Nanobody design against a PDZ domain-containing protein from Rotaria socialis

Target sequence, possibly a single domain of the protein: MSTYTMLHVTIQRDSNSVPWGFRMAGGRDHGGPLQIQTVNPNSLSERCGMRTNDYILRIGQISAEFLQHQEAHELIKRQSNVLDLILQRGAVPTTADYNSRANFPTHQPAQHRPPAHVVPQSQYQPPPQHHSSQVFI

Starting nanobody (VHH): QVKLEESGGGLVQAGGSLRLSCAASGSTSRIAVMGWFRQAPGKEREFVADINIDDGSPYYADSVKGRFTIYRDNYKNTVYLQMNSLKPEDTAVYYCNALGPWPLGSYWGQGTQVTVSS

Structure prediction before any mutation:
């Protein structure tokens, strides 16, 4: 009886003017994981199976583990006609308290981060303000 | 905890082939995606390919499409990267990566060197 599942979602659109149809909350600077906040009814995202409260684990080719909220937003907006996501639905059982873990001693994957120092300078922000994530992507 | 062990790297002439292997051990039932990243000297680490462990769907970086093939064994504890038509630009340390559920994050191997001589 698993308490979570993993979902690989591929959303396609005809042009960049078509919204994906969801809002997200969280990010490293918000003290929590990137997570789907709302999914617009009848949107591309809804039709592909996205649901409220799904955790976002990967955006395109980039792990979401260390992304700040705005970085994730920009990464999603830079995806042209195809958005690939890995989502987690449900929570891991509470047998362990996990902090951010990097098993690569000197580097984290930096494939998507233009400013190298942004993470150290911007400590985690105050708790996420859900209304401030009003723009659908 | 998951541990990843890469093998299969080495020296090869341009146009040649190598197969990388990544064996996962430990609490592997939680792994959703396994794949490969690479890092050339003086460059940032870049994505190469990955595979969804549950359904076997592969995904490739544009620079390797048509040349590299990722696949898994029947028991889903080992992932392979078949690298064909190798170019000097493919020279890098190749790292296996496994993506687990939040809050576990990702796991990395120690890397295996691939060197493609012209």

The site on the target includes the strand residues Met6, His8, Thr10, Tyr55, Leu57, Arg58, Ile86 and Gln88, a mix of hydrophobic, polar and charged side chains. Loops contribute Tyr4, Gln61, Glu65, Pro93 and others, and a helix supplies Asp97 and Arg101. Both chains are numbered sequentially, without an antibody numbering scheme.

All structures and outcomes here are computed, and none has been tested by experiment. Each variant is built on the baseline, the best design so far, and its swaps are kept only if it does better. The first baseline is the starting nanobody, which has no reliable pose on the target.

Y59N in CDR2 and L104Q in CDR3 together give a predicted loss. They replace an aromatic ring and a hydrophobic side chain with polar amides, which may remove useful packing surface. Neither this variant nor the baseline can be placed with confidence, so no contacts explain the result.

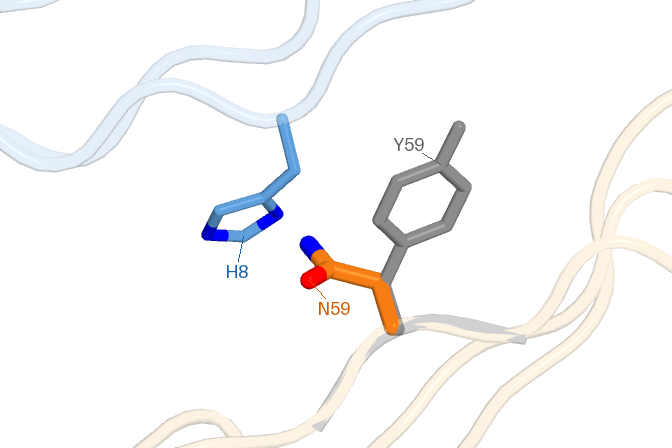
Y59N near target His8 in superposed models, with the old side chain gray, the new one orange and the target blue. In every panel, a dashed line is a polar contact in that particular model; only those that persist from model to model count as bonds in the text.

With V33I in CDR1 and G105A in CDR3, the modelled interaction gets weaker. Each swap adds a carbon, and alanine also restricts a backbone that glycine leaves flexible. The pose remains uncertain, and the loss cannot be assigned to either swap.

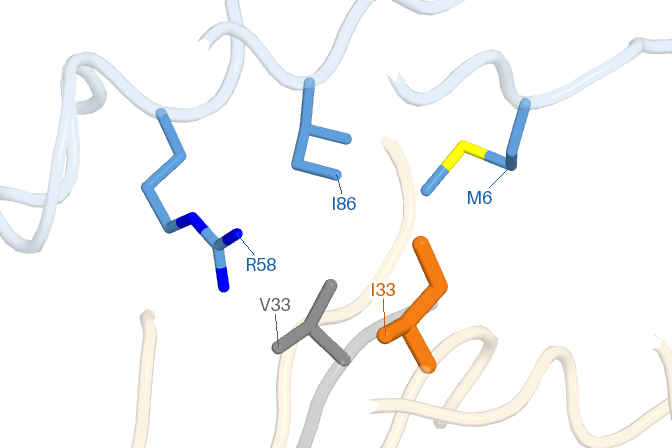
V33I with target Met6, Arg58 and Ile86.

Combining D50N and Y59E in CDR2 with L104I in CDR3 makes a poorer predicted binder. CDR2 loses a negative charge at one position and gains one in place of a ring at another, while the CDR3 side chain changes its branching. There is still no dependable pose from which to read a cause.

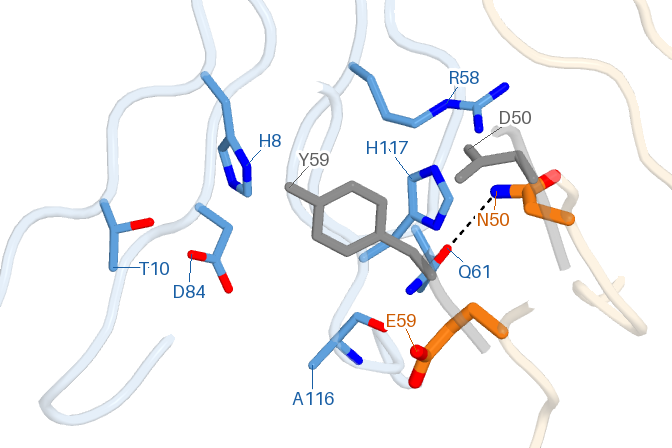
Y59E and D50N with nearby target residues, including His8, Thr10, Arg58 and Asp84.

The next variant carries A32G in CDR1 with L99I and P103F in CDR3, and the modelled interface improves. A well-defined pose appears, in which binder Ile99 rests against target Leu57, Arg58 and Ile86. Binder Phe103 lies against target Arg101, while Gly32 only grazes target Met6.

Isoleucine plausibly suits the hydrophobic strand surface, and an aromatic ring is a good partner for arginine, but the individual contributions are not separated. All three swaps enter the baseline.

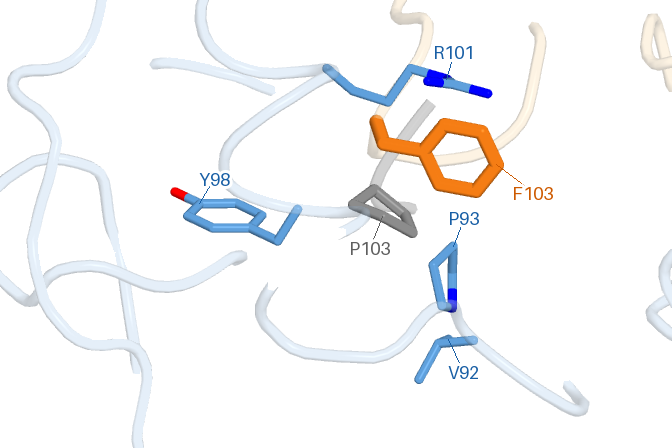
P103F with target Val92, Pro93, Tyr98 and Arg101.

D50Y and Y59M, both in CDR2, bring a large predicted loss. In the baseline, Asp50 hydrogen-bonds to target His8 and forms a salt bridge with target Arg58. Binder Tyr59 sits against target His8 and Thr10 and hydrogen-bonds to Thr10 and Asp84. The variant has no reliable pose, perhaps because tyrosine is bulky and uncharged where aspartate is compact and acidic, and methionine lacks both the ring and the hydroxyl.

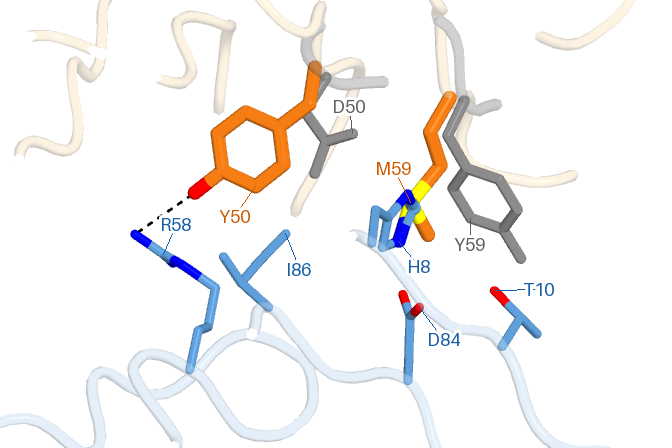
Y59M and D50Y with target His8, Thr10, Arg58, Asp84 and Ile86.

The CDR3 swaps F103G and S106N leave the modelled interaction about the same. The ring that lay on target Arg101 is gone, but the Gly103 backbone hydrogen-bonds to target Glu65. Binder Asn106, like the serine before it, makes only glancing contact.

As the pose shifts, binder Ile99 reaches target Met6, binder Trp102 trades target Tyr55 for Glu65, and binder Arg30 loses a backbone hydrogen bond to target Tyr4. These changes seem to cancel, and the baseline stands.

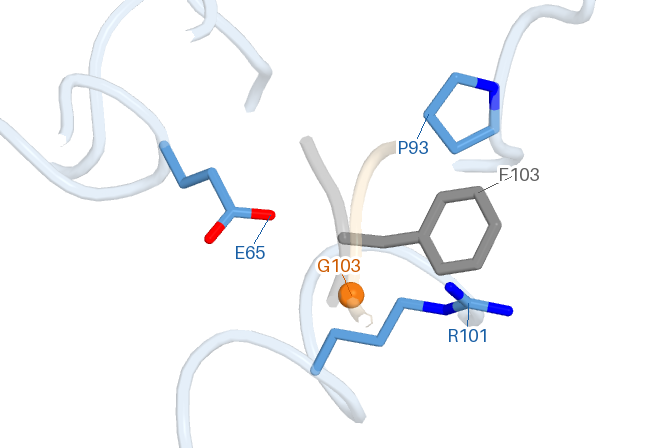
F103G with target Glu65, Pro93 and Arg101.

When CDR3 takes G100N, P101R and G105E, the modelled interface deteriorates sharply. In the baseline, Pro101 leans on target Tyr4, Gly100 brushes target Met6 and Leu57, and Gly105 brushes target Glu65. The variant cannot be placed confidently. Its loop may need the shapes that glycine and proline allow, and a glutamate near target Glu65 could add repulsion.

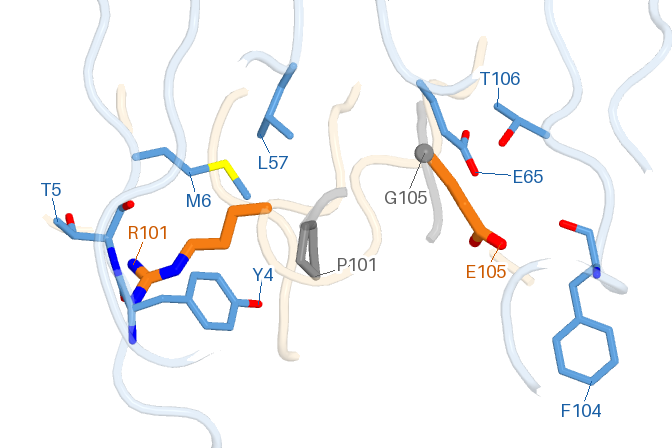
P101R and G105E in superposed models, with target residues including Tyr4, Met6, Leu57 and Glu65.

Another CDR3 set, G100D, P101Y and F103I, yields a much poorer predicted binder. It removes the proline that meets target Tyr4 and the ring that meets target Arg101, and no clear pose survives. Aspartate would also put a charge beside the target's hydrophobic Met6 and Leu57. Since the earlier variant without Phe103 holds level, binder positions 100 and 101 are the likelier cause.

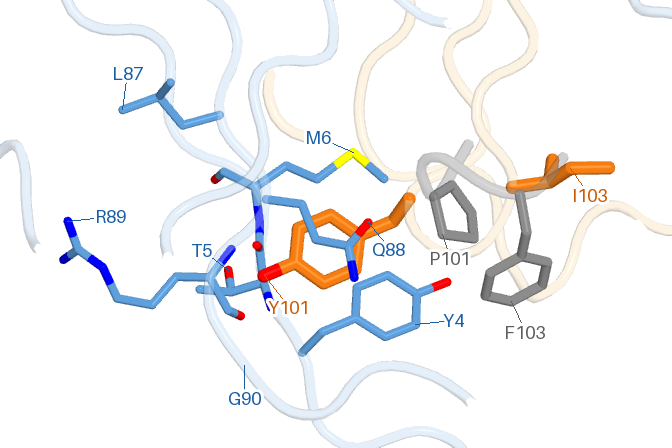
P101Y and F103I in superposed models, with target residues including Tyr4, Met6 and Gln88.

V33I in CDR1 returns alongside S106D in CDR3, and the modelled interaction gets much stronger. Binder Ile33 covers target Met6 and Ile86, as valine does. Where Ser106 only skims target Ser63, Glu65 and Gln108, Asp106 forms a salt bridge with target Arg58.

The pose shifts, and binder Asp50 gives up its own bridge to that arginine and settles against target His8. Framework Arg45 gains a hydrogen bond to target Gln61, and binder Ile99 exchanges target Leu57 for Met6. The new charge pair is an attractive explanation, since neutral Asn106 hardly engages the arginine, but neither swap is tested alone. Both join the baseline, although V33I was earlier part of a losing pair.

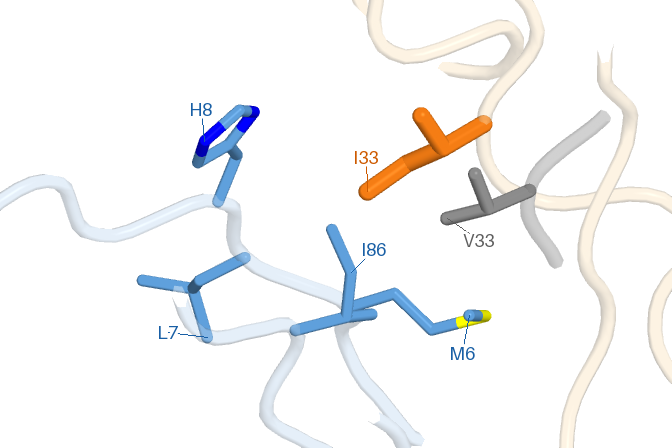
V33I with target Met6, Leu7, His8 and Ile86.

Y59D in CDR2, with F103Y and D106L in CDR3, produces a large predicted loss. The nanobody adopts a different pose. Its residue 59 leaves target His8 and Thr10 to hydrogen-bond with Gln68. Its residue 103 moves from target Phe66, Pro93, Tyr98 and Arg101 to lie on Pro33, Leu57 and Glu65, bonding to the Ala64 backbone. Binder Leu106 cannot form the salt bridge and makes only faint contacts. The new interactions apparently fail to replace those at target His8 and Arg58.

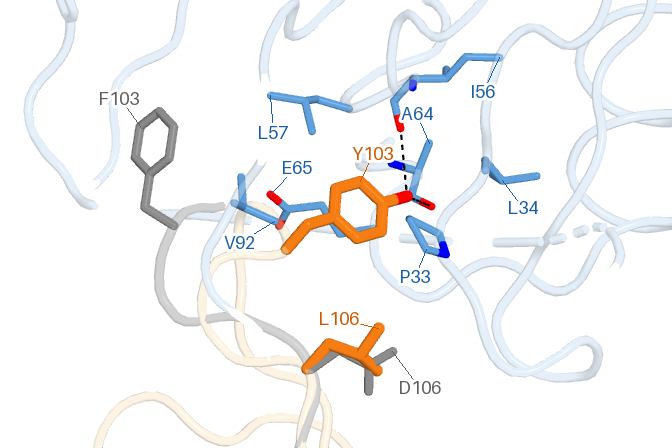
F103Y and D106L in superposed models, with target residues including Pro33, Leu57, Ala64 and Glu65.

With I33T in CDR1 and G100N in CDR3, the modelled interaction becomes far weaker, and the pose is no longer dependable. Threonine brings a hydroxyl to the spot where Ile33 meets target Met6 and Ile86. Asparagine adds a polar side chain where Gly100 passes close to target Met6 and Leu57. Either could disturb this hydrophobic patch.

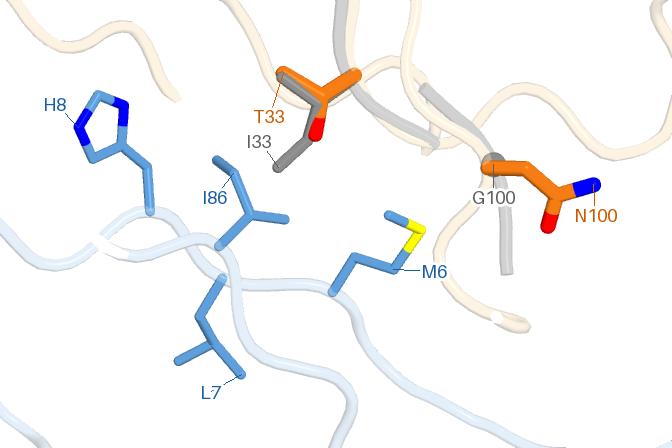
I33T and G100N in superposed models, with target Met6, Leu7, His8 and Ile86.

The variant with I33P in CDR1 plus G100R and D106E in CDR3 is a far poorer predicted binder, with no trustworthy pose. Proline may distort the backbone facing target Met6 and Ile86, and arginine needs much more room than glycine. Glutamate keeps the charge that pairs with target Arg58 but lengthens its reach, an effect that cannot be separated from the others.

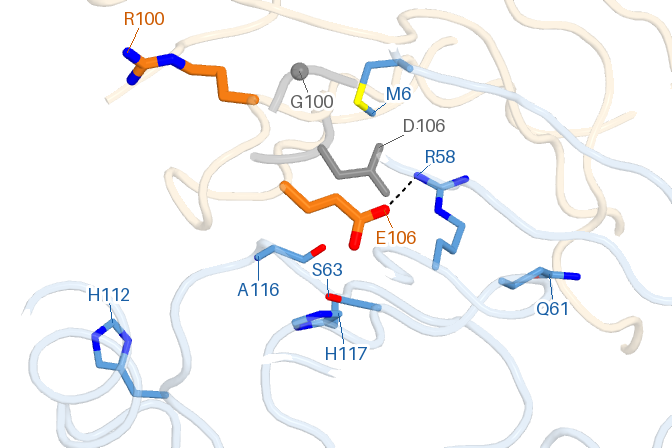
D106E and G100R with target residues including Met6, Arg58, Gln61 and Ser63.

After D50H in CDR2 and W102Y in CDR3, the modelled interface deteriorates greatly. Binder His50 keeps aspartate's hydrogen bond and packing with target His8. Binder Tyr102 retains most of tryptophan's partners, including the backbone bond to target Gln88, losing target Pro93 while gaining Tyr55 and Ile56. Binder Ile99 comes off target Met6. These modest contact changes do not readily explain so large a loss, though the missing charge or smaller ring may matter.

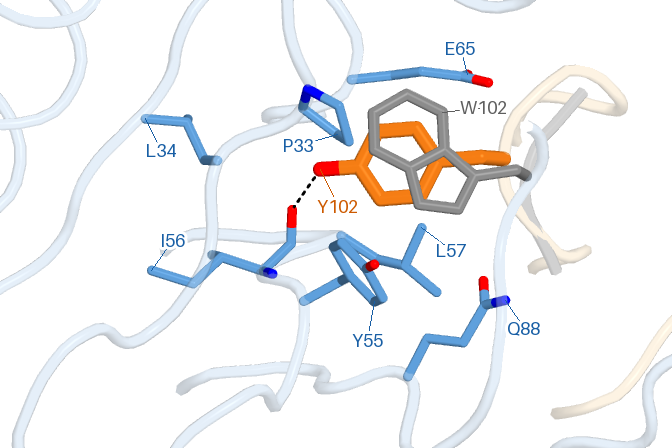
W102Y with target residues including Pro33, Tyr55, Ile56, Leu57, Glu65 and Gln88.

S57K and P58T in CDR2 give a predicted gain. Neither position makes lasting contact with the target before or after, so the effect is probably indirect, perhaps through a backbone freed of proline. In the shifted pose, neighbouring Tyr59 leaves target Thr10 and hydrogen-bonds to the backbone of target His8. Binder Arg30 gains a hydrogen bond to target Tyr4, Ile99 regains target Leu57, and Trp102 leaves target Pro33. Both swaps pass into the baseline.

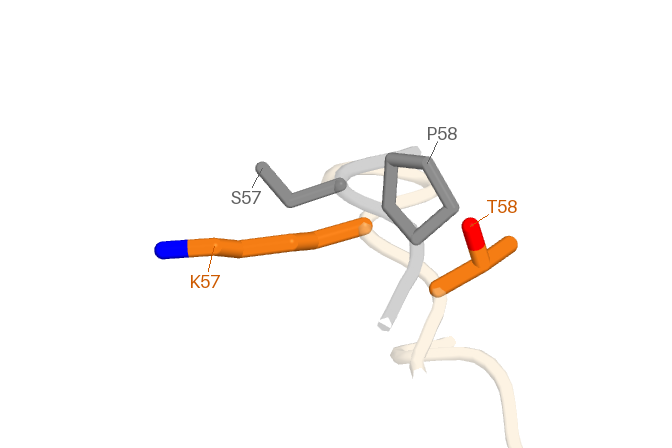
S57K and P58T, with no target residue near enough to be drawn.

R30F in CDR1 and N52L in CDR2 make the modelled interaction much weaker. Binder Arg30 both lies against target Tyr4 and hydrogen-bonds to it, whereas Phe30 offers only a backbone bond. Binder Asn52 bonds to the backbone of target Met6, which leucine's side chain cannot do.

The pose also shifts, taking binder Trp102 from target Ala91, Asp97 and Arg101 toward Pro33, Leu57 and Tyr98. The target's N-terminal stretch seems to favor polar partners, though either swap could dominate.

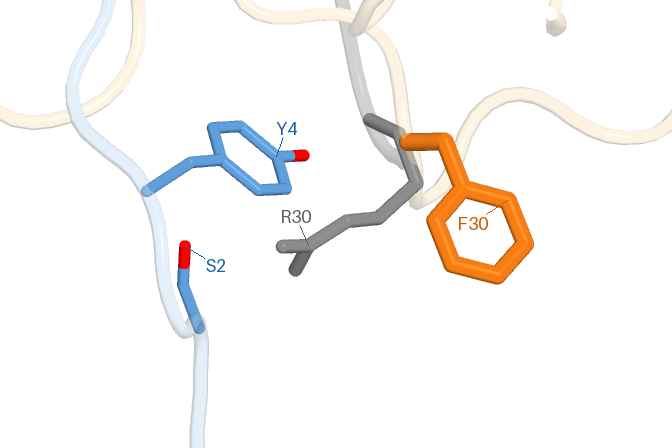
R30F with target Ser2 and Tyr4.

D50V in CDR2, together with N97Y and D106E in CDR3, leads to a large predicted loss and an uncertain pose. In the baseline, Asp50 hydrogen-bonds to target His8, while Asn97 and Asp106 hold target Arg58 by a hydrogen bond and a salt bridge respectively. Valine's side chain cannot hydrogen-bond, and the larger tyrosine and glutamate may crowd the arginine.

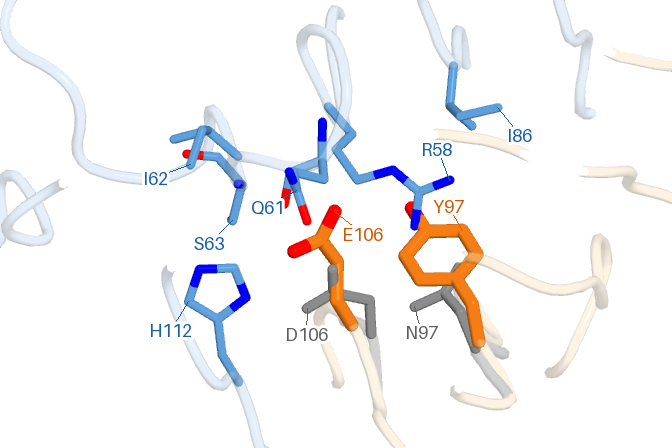
D106E and N97Y in superposed models, with target residues including Arg58, Gln61 and Ile86.

The best design overall carries A32G, V33I, S57K, P58T, L99I, P103F and S106D. It is a far better predicted binder than the start and has a confidently modelled interface.

Final sequence: QVKLEESGGGLVQAGGSLRLSCAASGSTSRIGIMGWFRQAPGKEREFVADINIDDGKTYYADSVKGRFTIYRDNYKNTVYLQMNSLKPEDTAVYYCNAIGPWFLGDYWGQGTQVTVSS

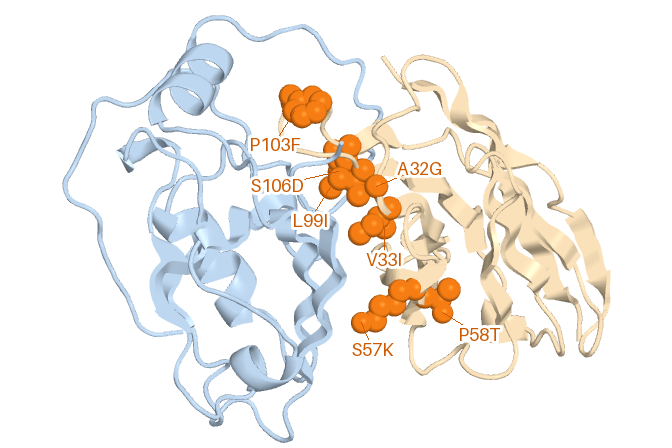
The whole final complex, with the target pale blue, the binder pale orange and the side chains that differ from the start as orange spheres.

The predictions favor a binder that covers the target's hydrophobic strand patch and supplies polar partners around it. Binder Ile33 and Ile99 provide branched hydrophobic side chains for the patch of Met6, Leu57 and Ile86. Target Arg58 is met by a short acid at binder position 106 and a small amide at 97, and target His8 by binder Asp50 and the aromatic Tyr59. Binder Arg30 and Asn52 supply hydrogen bonds to target Tyr4 and the Met6 backbone.

In CDR3, the models favor Gly100, Pro101 against target Tyr4, and the large ring of Trp102 among target Tyr55, Val92, Pro93, Asp97 and Arg101. The framework contributes too, with Phe37, Arg45 and Trp108 gathered around target Gln61. Binder Lys57 and Thr58 are favored as a pair despite making no steady contact.

The changes to avoid, on these predictions, are adding a side chain at binder position 100, putting threonine or proline at 33, making 30 and 52 hydrophobic together, and replacing Asp50, Tyr59 or Asp106. Each comes from variants with several swaps, so the evidence is firmer for the combinations than for any single position.